# A nanobody against a bacterial ParB/Sulfiredoxin domain-containing protein

Target sequence: MKTSTKKNNQTKDSIWMKEPEDHDFPAAQDYLELLFEPDEAKKMVEKLKTAPTITKKSKDILRASKLALLPETNIHVKENLKKVQKNKKLSPILLVRGQHELIIADGYHRLCCSYYLTEDLEVPCRLI

Starting nanobody, numbered sequentially along the chain: EVQLVESGGGLVQAGGSLRLSCVASGIDIDTDVIAWYRQPPGNERDWVATISKYGTSYADSVKGRFTVSRDNAKNTLYLQMNSLEPEDTATYYCWDIFKPIWGQGTLVTVSS

Predicted structure:
Amino acid sequence: MKTSTKKNNQTKDSIWMKEPEDHDFPAAQDYLELLFEPDEAKKMVEKLKTAPTITKKSKDILRASKLALLPETNIHVKENLKKVQKNKKLSPILLVRGQHELIIADGYHRLCCSYYLTEDLEVPCRLI
Amino acid sequence: EVQLVESGGGLVQAGGSLRLSCVASGIDIDTDVIAWYRQPPGNERDWVATISKYGTSYADSVKGRFTVSRDNAKNTLYLQMNSLEPEDTATYYCWDIFKPIWGQGTLVTVSS
């Protein structure tokens, strides 16, 4: 059983890309500009572009952000589920430390999507 | 033609176990994302568990008690339910997340 399970888990297949996609950064900037002045948001996005990709637990991200797990019927969560069904990968989550809570600048729906697909509770992210 | 047919429901005492089956036709359960849902009487449908080629995932309320598995040769999914509680009483459905056709489901009643 353990050898068979390791054989099934030995694939390097993951639902996640190693790096963010180019369009994730303008999306993060659009969101951050609701919370910060445009020049400050732009500086945050530049830091996200050069930050290392690390892993964090999905439940910890949700708790620190004070955000709920969205249902699978949410249109954007469902769109991400469709991408994964078609063997396309999800880009890492972009995070910003806020004064009172963690800010998910981009990837909230991807995070929720991953929750329904795998018990691998660690997700790739960039945190500034 | 896609069809998912649930069976194996019934009346069971609290603390008991039950195994539900979901026979698929017209889809490949190995490649599709298939989920178990339940609808308690008079309530909304709740997600229970998902199986895909990447693994399984469970709602917190059932984790450690329920197990999803599949038999690809029979194109069948299973939901093993252990340590059943009255709160698990519901009609259980299996569902391909992208094909929004619901079957009749299978009723599980857990008595105290």

All structures and outcomes here come from computational prediction, with none measured in an assay.

## CDR3 and target Lys78

Predicted binding after D30S+P100D is stronger. In CDR3, Pro100 has no stable partner, whereas Asp100 forms a salt bridge with target Lys78. Position 30 in CDR1 makes no lasting contact either way, though nearby Asp32 and Val33 engage target Gln85 more closely, while binder Thr50 and Phe98 give up some contact. The salt bridge is the likeliest cause, but neither substitution is tested alone. This design becomes the incumbent.

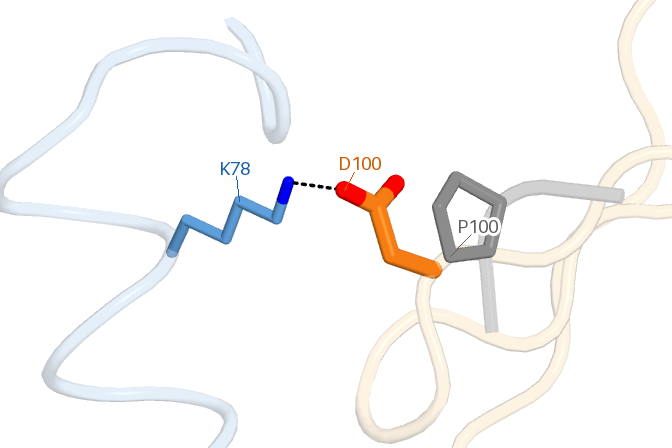
P100D beside target Lys78, with the old side chain gray, the new one orange and the target blue. Dashes in these pictures mark polar contacts in a single prediction; only those that persist from model to model count as bonds in the text.

## CDR2 and the target's 115–119 segment

With S57N, binding is expected to increase greatly. This CDR2 residue keeps its hydrogen bond to the backbone of target Tyr115, and its packing extends from target Tyr116 to Thr118 and Glu119. The longer amide seems to fill space that serine leaves open. The backbone of binder Thr31 also gains a hydrogen bond to target Gln85. Asn57 is carried forward.

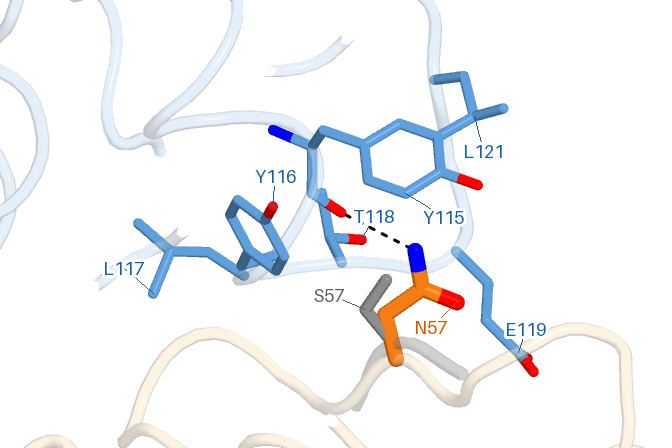
S57N against target Tyr115, Tyr116, Thr118 and Glu119.

If we introduce Y54F, predicted binding holds about steady. The CDR2 ring still lies against target Ile15 and Val84 but leaves Asp13 and Ser14, so the hydroxyl appears dispensable. The incumbent stays.

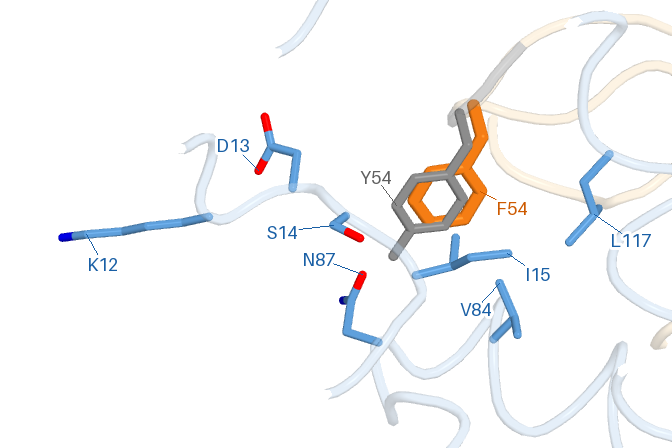
Y54F near target Asp13, Ser14, Ile15 and Val84.

For modelled binding, D32T+T56L is essentially inconsequential. Thr32 holds target Gln85 through its backbone, while Leu56 in CDR2 keeps the main-chain pairing with target Glu119 and extends it to Leu117. Binder Val33 and Trp47 lose contacts, however, so gains and losses may cancel. Neither substitution is kept.

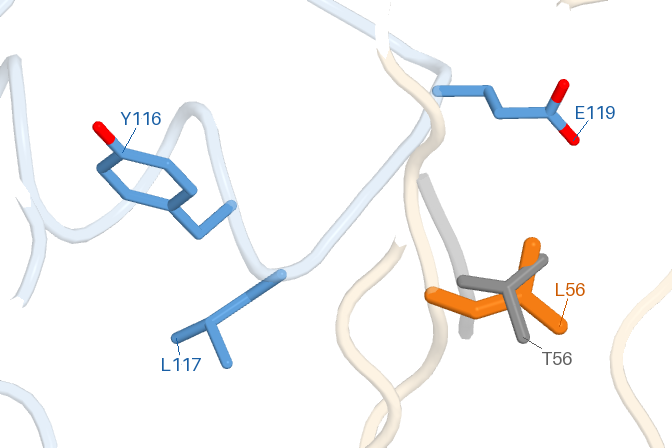
T56L alongside target Tyr116, Leu117 and Glu119.

Binding after T56V+I97V is predicted to be far weaker. Val56 loses the backbone hydrogen bond to target Glu119, and the shorter Val97 in CDR3 retains target Lys78 and Leu81 but no longer reaches Glu72. Either loss could matter, and the pair is dropped.

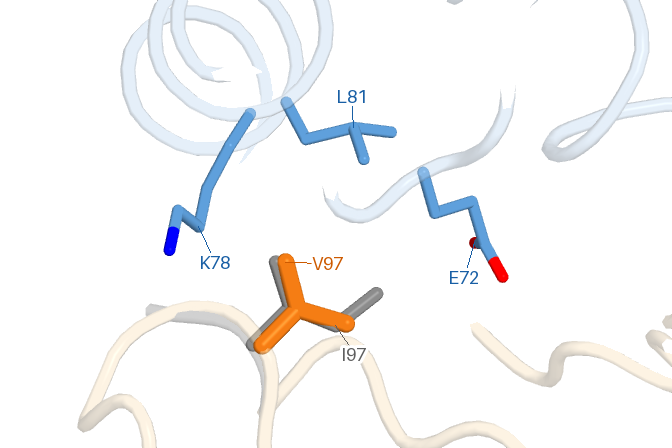
I97V facing target Glu72, Lys78 and Leu81.

With T50Y, binding is expected to fall sharply. Thr50 in CDR2 hydrogen-bonds to target Glu72 and nestles against Tyr116. The variant has no reliable placement, but a bulky ring probably cannot fit this small polar site.

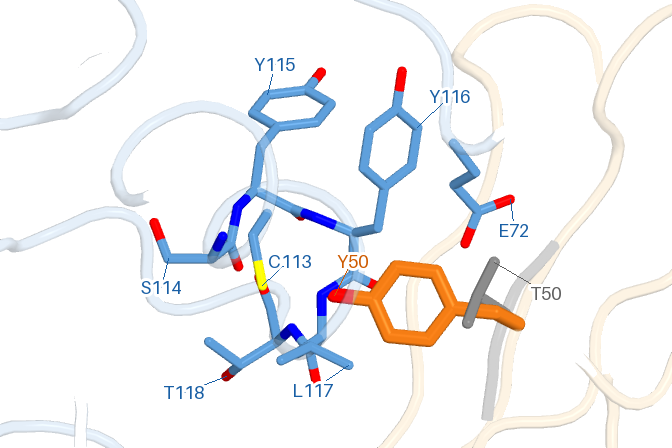
T50Y overlaid on the incumbent's pose, near target Glu72 and Tyr116.

Introducing Y54W+I97V gives looser predicted binding. Trp54 keeps target Ile15 and Val84, trading Asp13 and Ser14 for Leu117, while Val97 again loses target Glu72. The larger ring brings no net benefit in this pairing, though the penalty could come from either site.

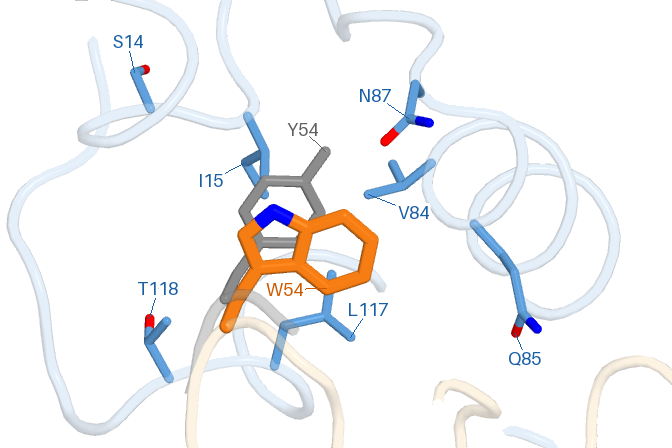
Y54W among target Ser14, Ile15, Val84 and Leu117.

## Around target Glu72 and Lys78

In the prediction, A35V+D100T is very harmful. Ala35 in CDR1 only grazes target Glu72, and Asp100 supplies the charge that pairs with target Lys78. Losing that charge, or crowding at position 35, could be responsible; the complex is too uncertain to tell.

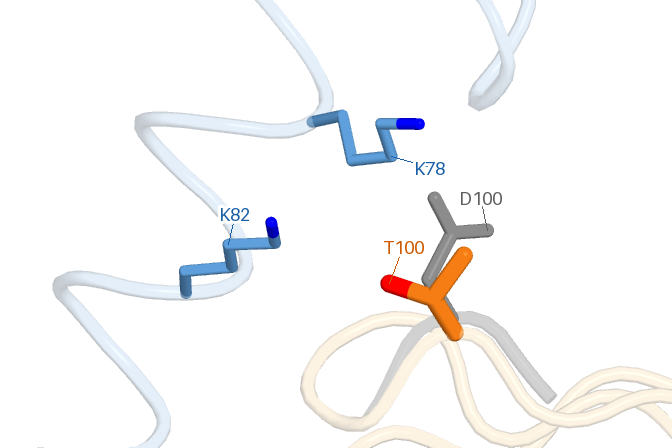
D100T overlaid on the incumbent's pose, beside target Lys78 and Lys82.

Computed binding after I97T is about the same, and Ile97 stays. Threonine keeps target Leu81 but lets go of Glu72 and Lys78. Those contacts thus look expendable, which shifts suspicion toward T56V and Y54W in the earlier pairs, although valine at 97 is never tested alone.

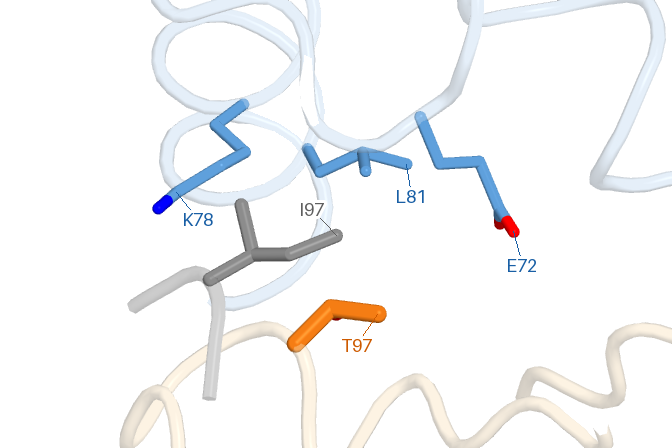
I97T with target Glu72, Lys78 and Leu81.

## The loops around target Leu117

With S52R+Y54E, binding is expected to drop steeply. Ser52 in CDR2 sits at the edge of target Leu117, and binder Tyr54 covers target Ile15 and Val84. No dependable pose emerges, but charged side chains plausibly suit this greasy patch poorly.

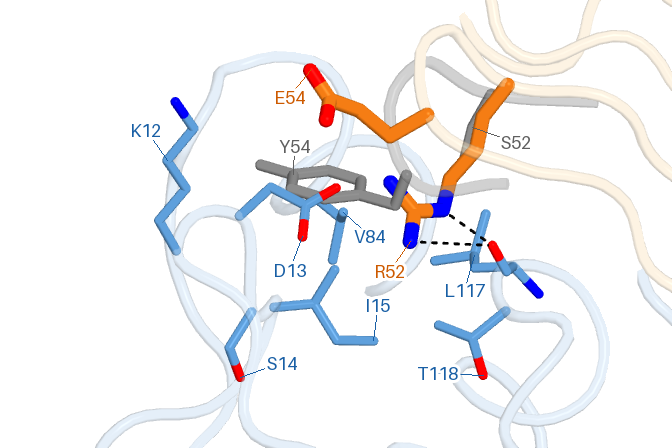
S52R+Y54E near target Ile15, Val84 and Leu117.

If we introduce G55L, we see much looser predicted binding. Gly55 merely brushes target Leu117, and the variant cannot be placed with confidence. The CDR2 turn may need glycine's backbone freedom, or lack room for a side chain.

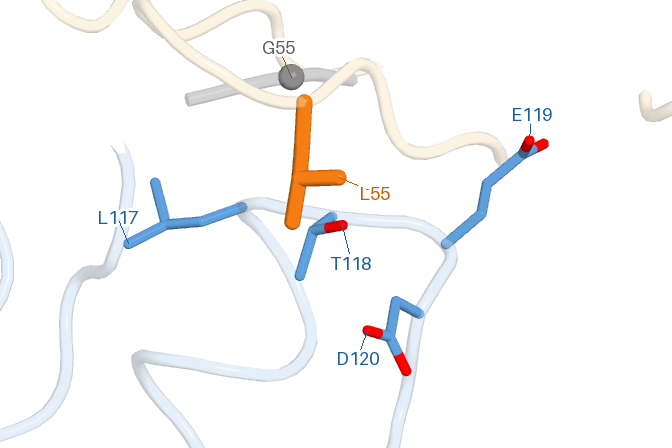
G55L overlaid on the incumbent's pose, by target Leu117 through Asp120.

For modelled binding, V33I is beneficial. This CDR1 residue keeps its backbone hydrogen bond to target Gln85 and its packing against Gln85 and Leu117, and now reaches Val84 as well. The extra carbon apparently fills a hydrophobic gap while preserving valine's beta branch. Ile33 joins the incumbent.

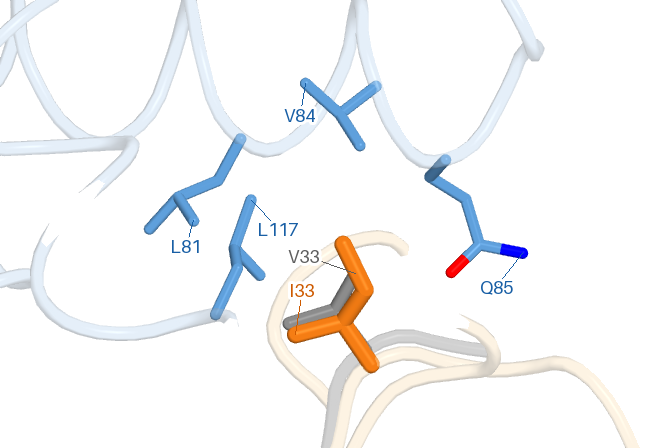
V33I among target Leu81, Val84, Gln85 and Leu117.

Predicted binding after T56R is roughly unchanged. Thr56 is only in light contact in this incumbent, whereas Arg56 pairs with the backbones of target Leu117 and Glu119. As with leucine, these main-chain bonds bring no evident gain, and threonine remains.

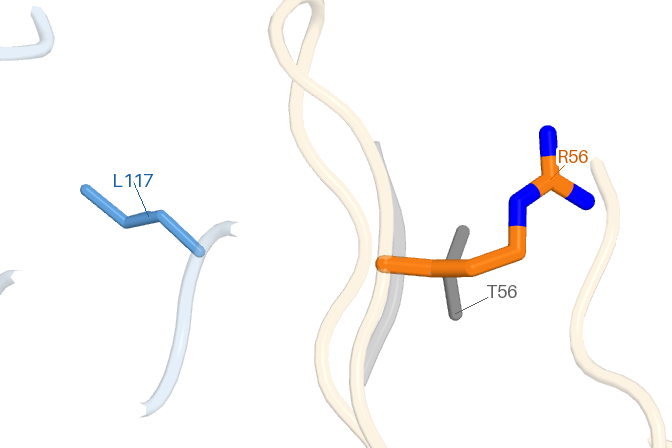
T56R next to target Leu117.

With I33L+S52D, binding is expected to decrease greatly, and the resulting pose is unreliable. Leucine moves the branch point of a side chain fitted against target Val84 and Leu117, while Asp52 would put a charge near Leu117. Both designs with a charge at 52 fare badly, but each carries a second substitution.

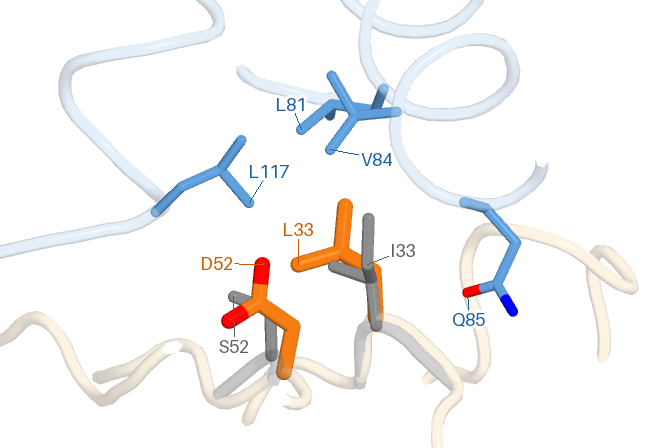
I33L+S52D overlaid on the incumbent's pose, with target Val84, Gln85 and Leu117.

## Target Gln85 and the neighboring surface

Introducing D32S+K99N gives tighter predicted binding, and both are carried forward. Ser32 gives up aspartate's hydrogen bond to target Gln85, binder Thr31 loses its own, and position 99 in CDR3 has no consistent partner before or after. The contacts do not explain the gain.

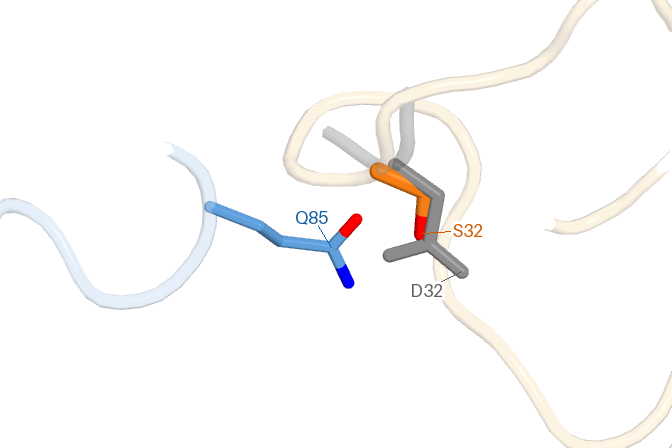
D32S beside target Gln85.

For computed binding, I33F+I97L is severely harmful. Phe33 loses target Val84 and the backbone hydrogen bond to Gln85, while Leu97 adds target Lys82 to its contacts. Despite some gains elsewhere, CDR2 loses packing and its main-chain bond to target Glu119. An oversized ring at 33 may shift the interface, though Leu97 could contribute.

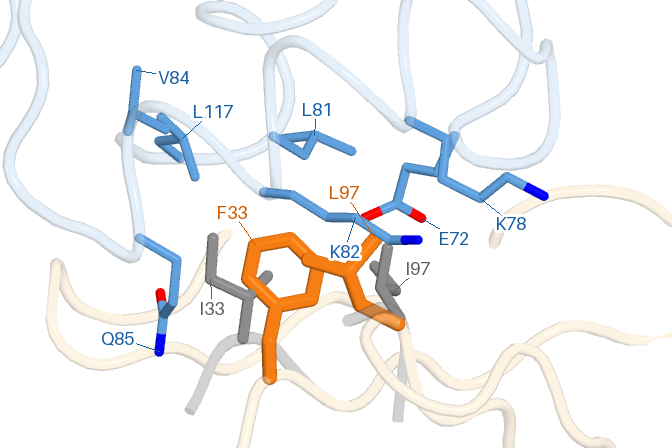
I33F+I97L against target Leu81, Lys82, Val84, Gln85 and Leu117.

Binding after T50S+G55K is predicted to be much weaker, with no trustworthy pose. Serine removes a methyl from a residue lodged against target Glu72 and Tyr116, and lysine replaces the glycine near target Leu117. Given G55L, losing glycine may be explanation enough.

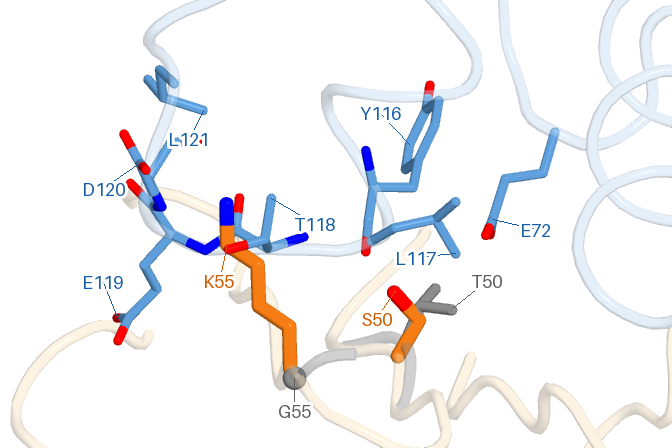
T50S+G55K overlaid on the incumbent's pose, near target Glu72, Tyr116 and Leu117.

With S32A, binding is expected to stay about level. Both side chains only skim target Gln85, suggesting that the hydroxyl contributes little. Ser32 is retained.

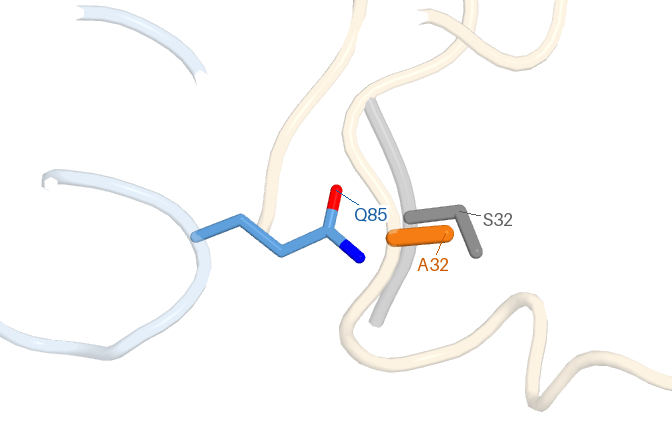
S32A next to target Gln85.

## The whole interface

The best design carries D30S+D32S+V33I+S57N+K99N+P100D. It has a confidently modelled interface and is predicted to bind far better than the starting nanobody.

Its sequence: EVQLVESGGGLVQAGGSLRLSCVASGIDISTSIIAWYRQPPGNERDWVATISKYGTNYADSVKGRFTVSRDNAKNTLYLQMNSLEPEDTATYYCWDIFNDIWGQGTLVTVSS

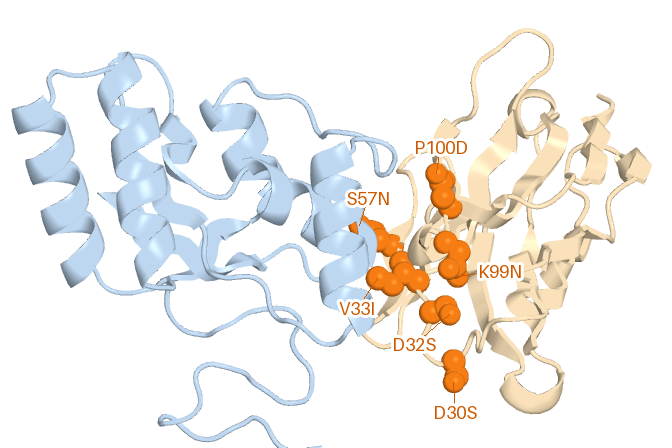
The final complex, with the target pale blue, the binder pale orange and the substituted side chains as orange spheres.

The predictions favor a closely fitted CDR2. The clearest gain is binder Asn57, lying along target Tyr115 to Glu119. Around it they favor a small polar Thr50 against target Glu72, tyrosine or phenylalanine at 54 over target Ile15 and Val84, and glycine at 55. Position 56 works mainly through its backbone and accepts threonine, arginine or, in the pair tested, leucine. In CDR1, isoleucine at 33 best suits the patch formed by target Leu81, Val84 and Leu117.

In CDR3, an acidic residue at 100 opposite target Lys78 is probably worth keeping, while position 97 tolerates threonine. Several untested binder residues also carry the interface: Tyr37, Trp47 and Trp95 around target Glu72, Lys53 at target Asn87, Asp60 at target Lys59, and Phe98 on the helix bearing target Gln85.

The predictions argue against a bulky residue at binder position 50 or 55. Less certainly, since the evidence comes from paired substitutions, they also disfavor charge at 52 or 54, tryptophan at 54, valine at 56, and leucine or phenylalanine at 33.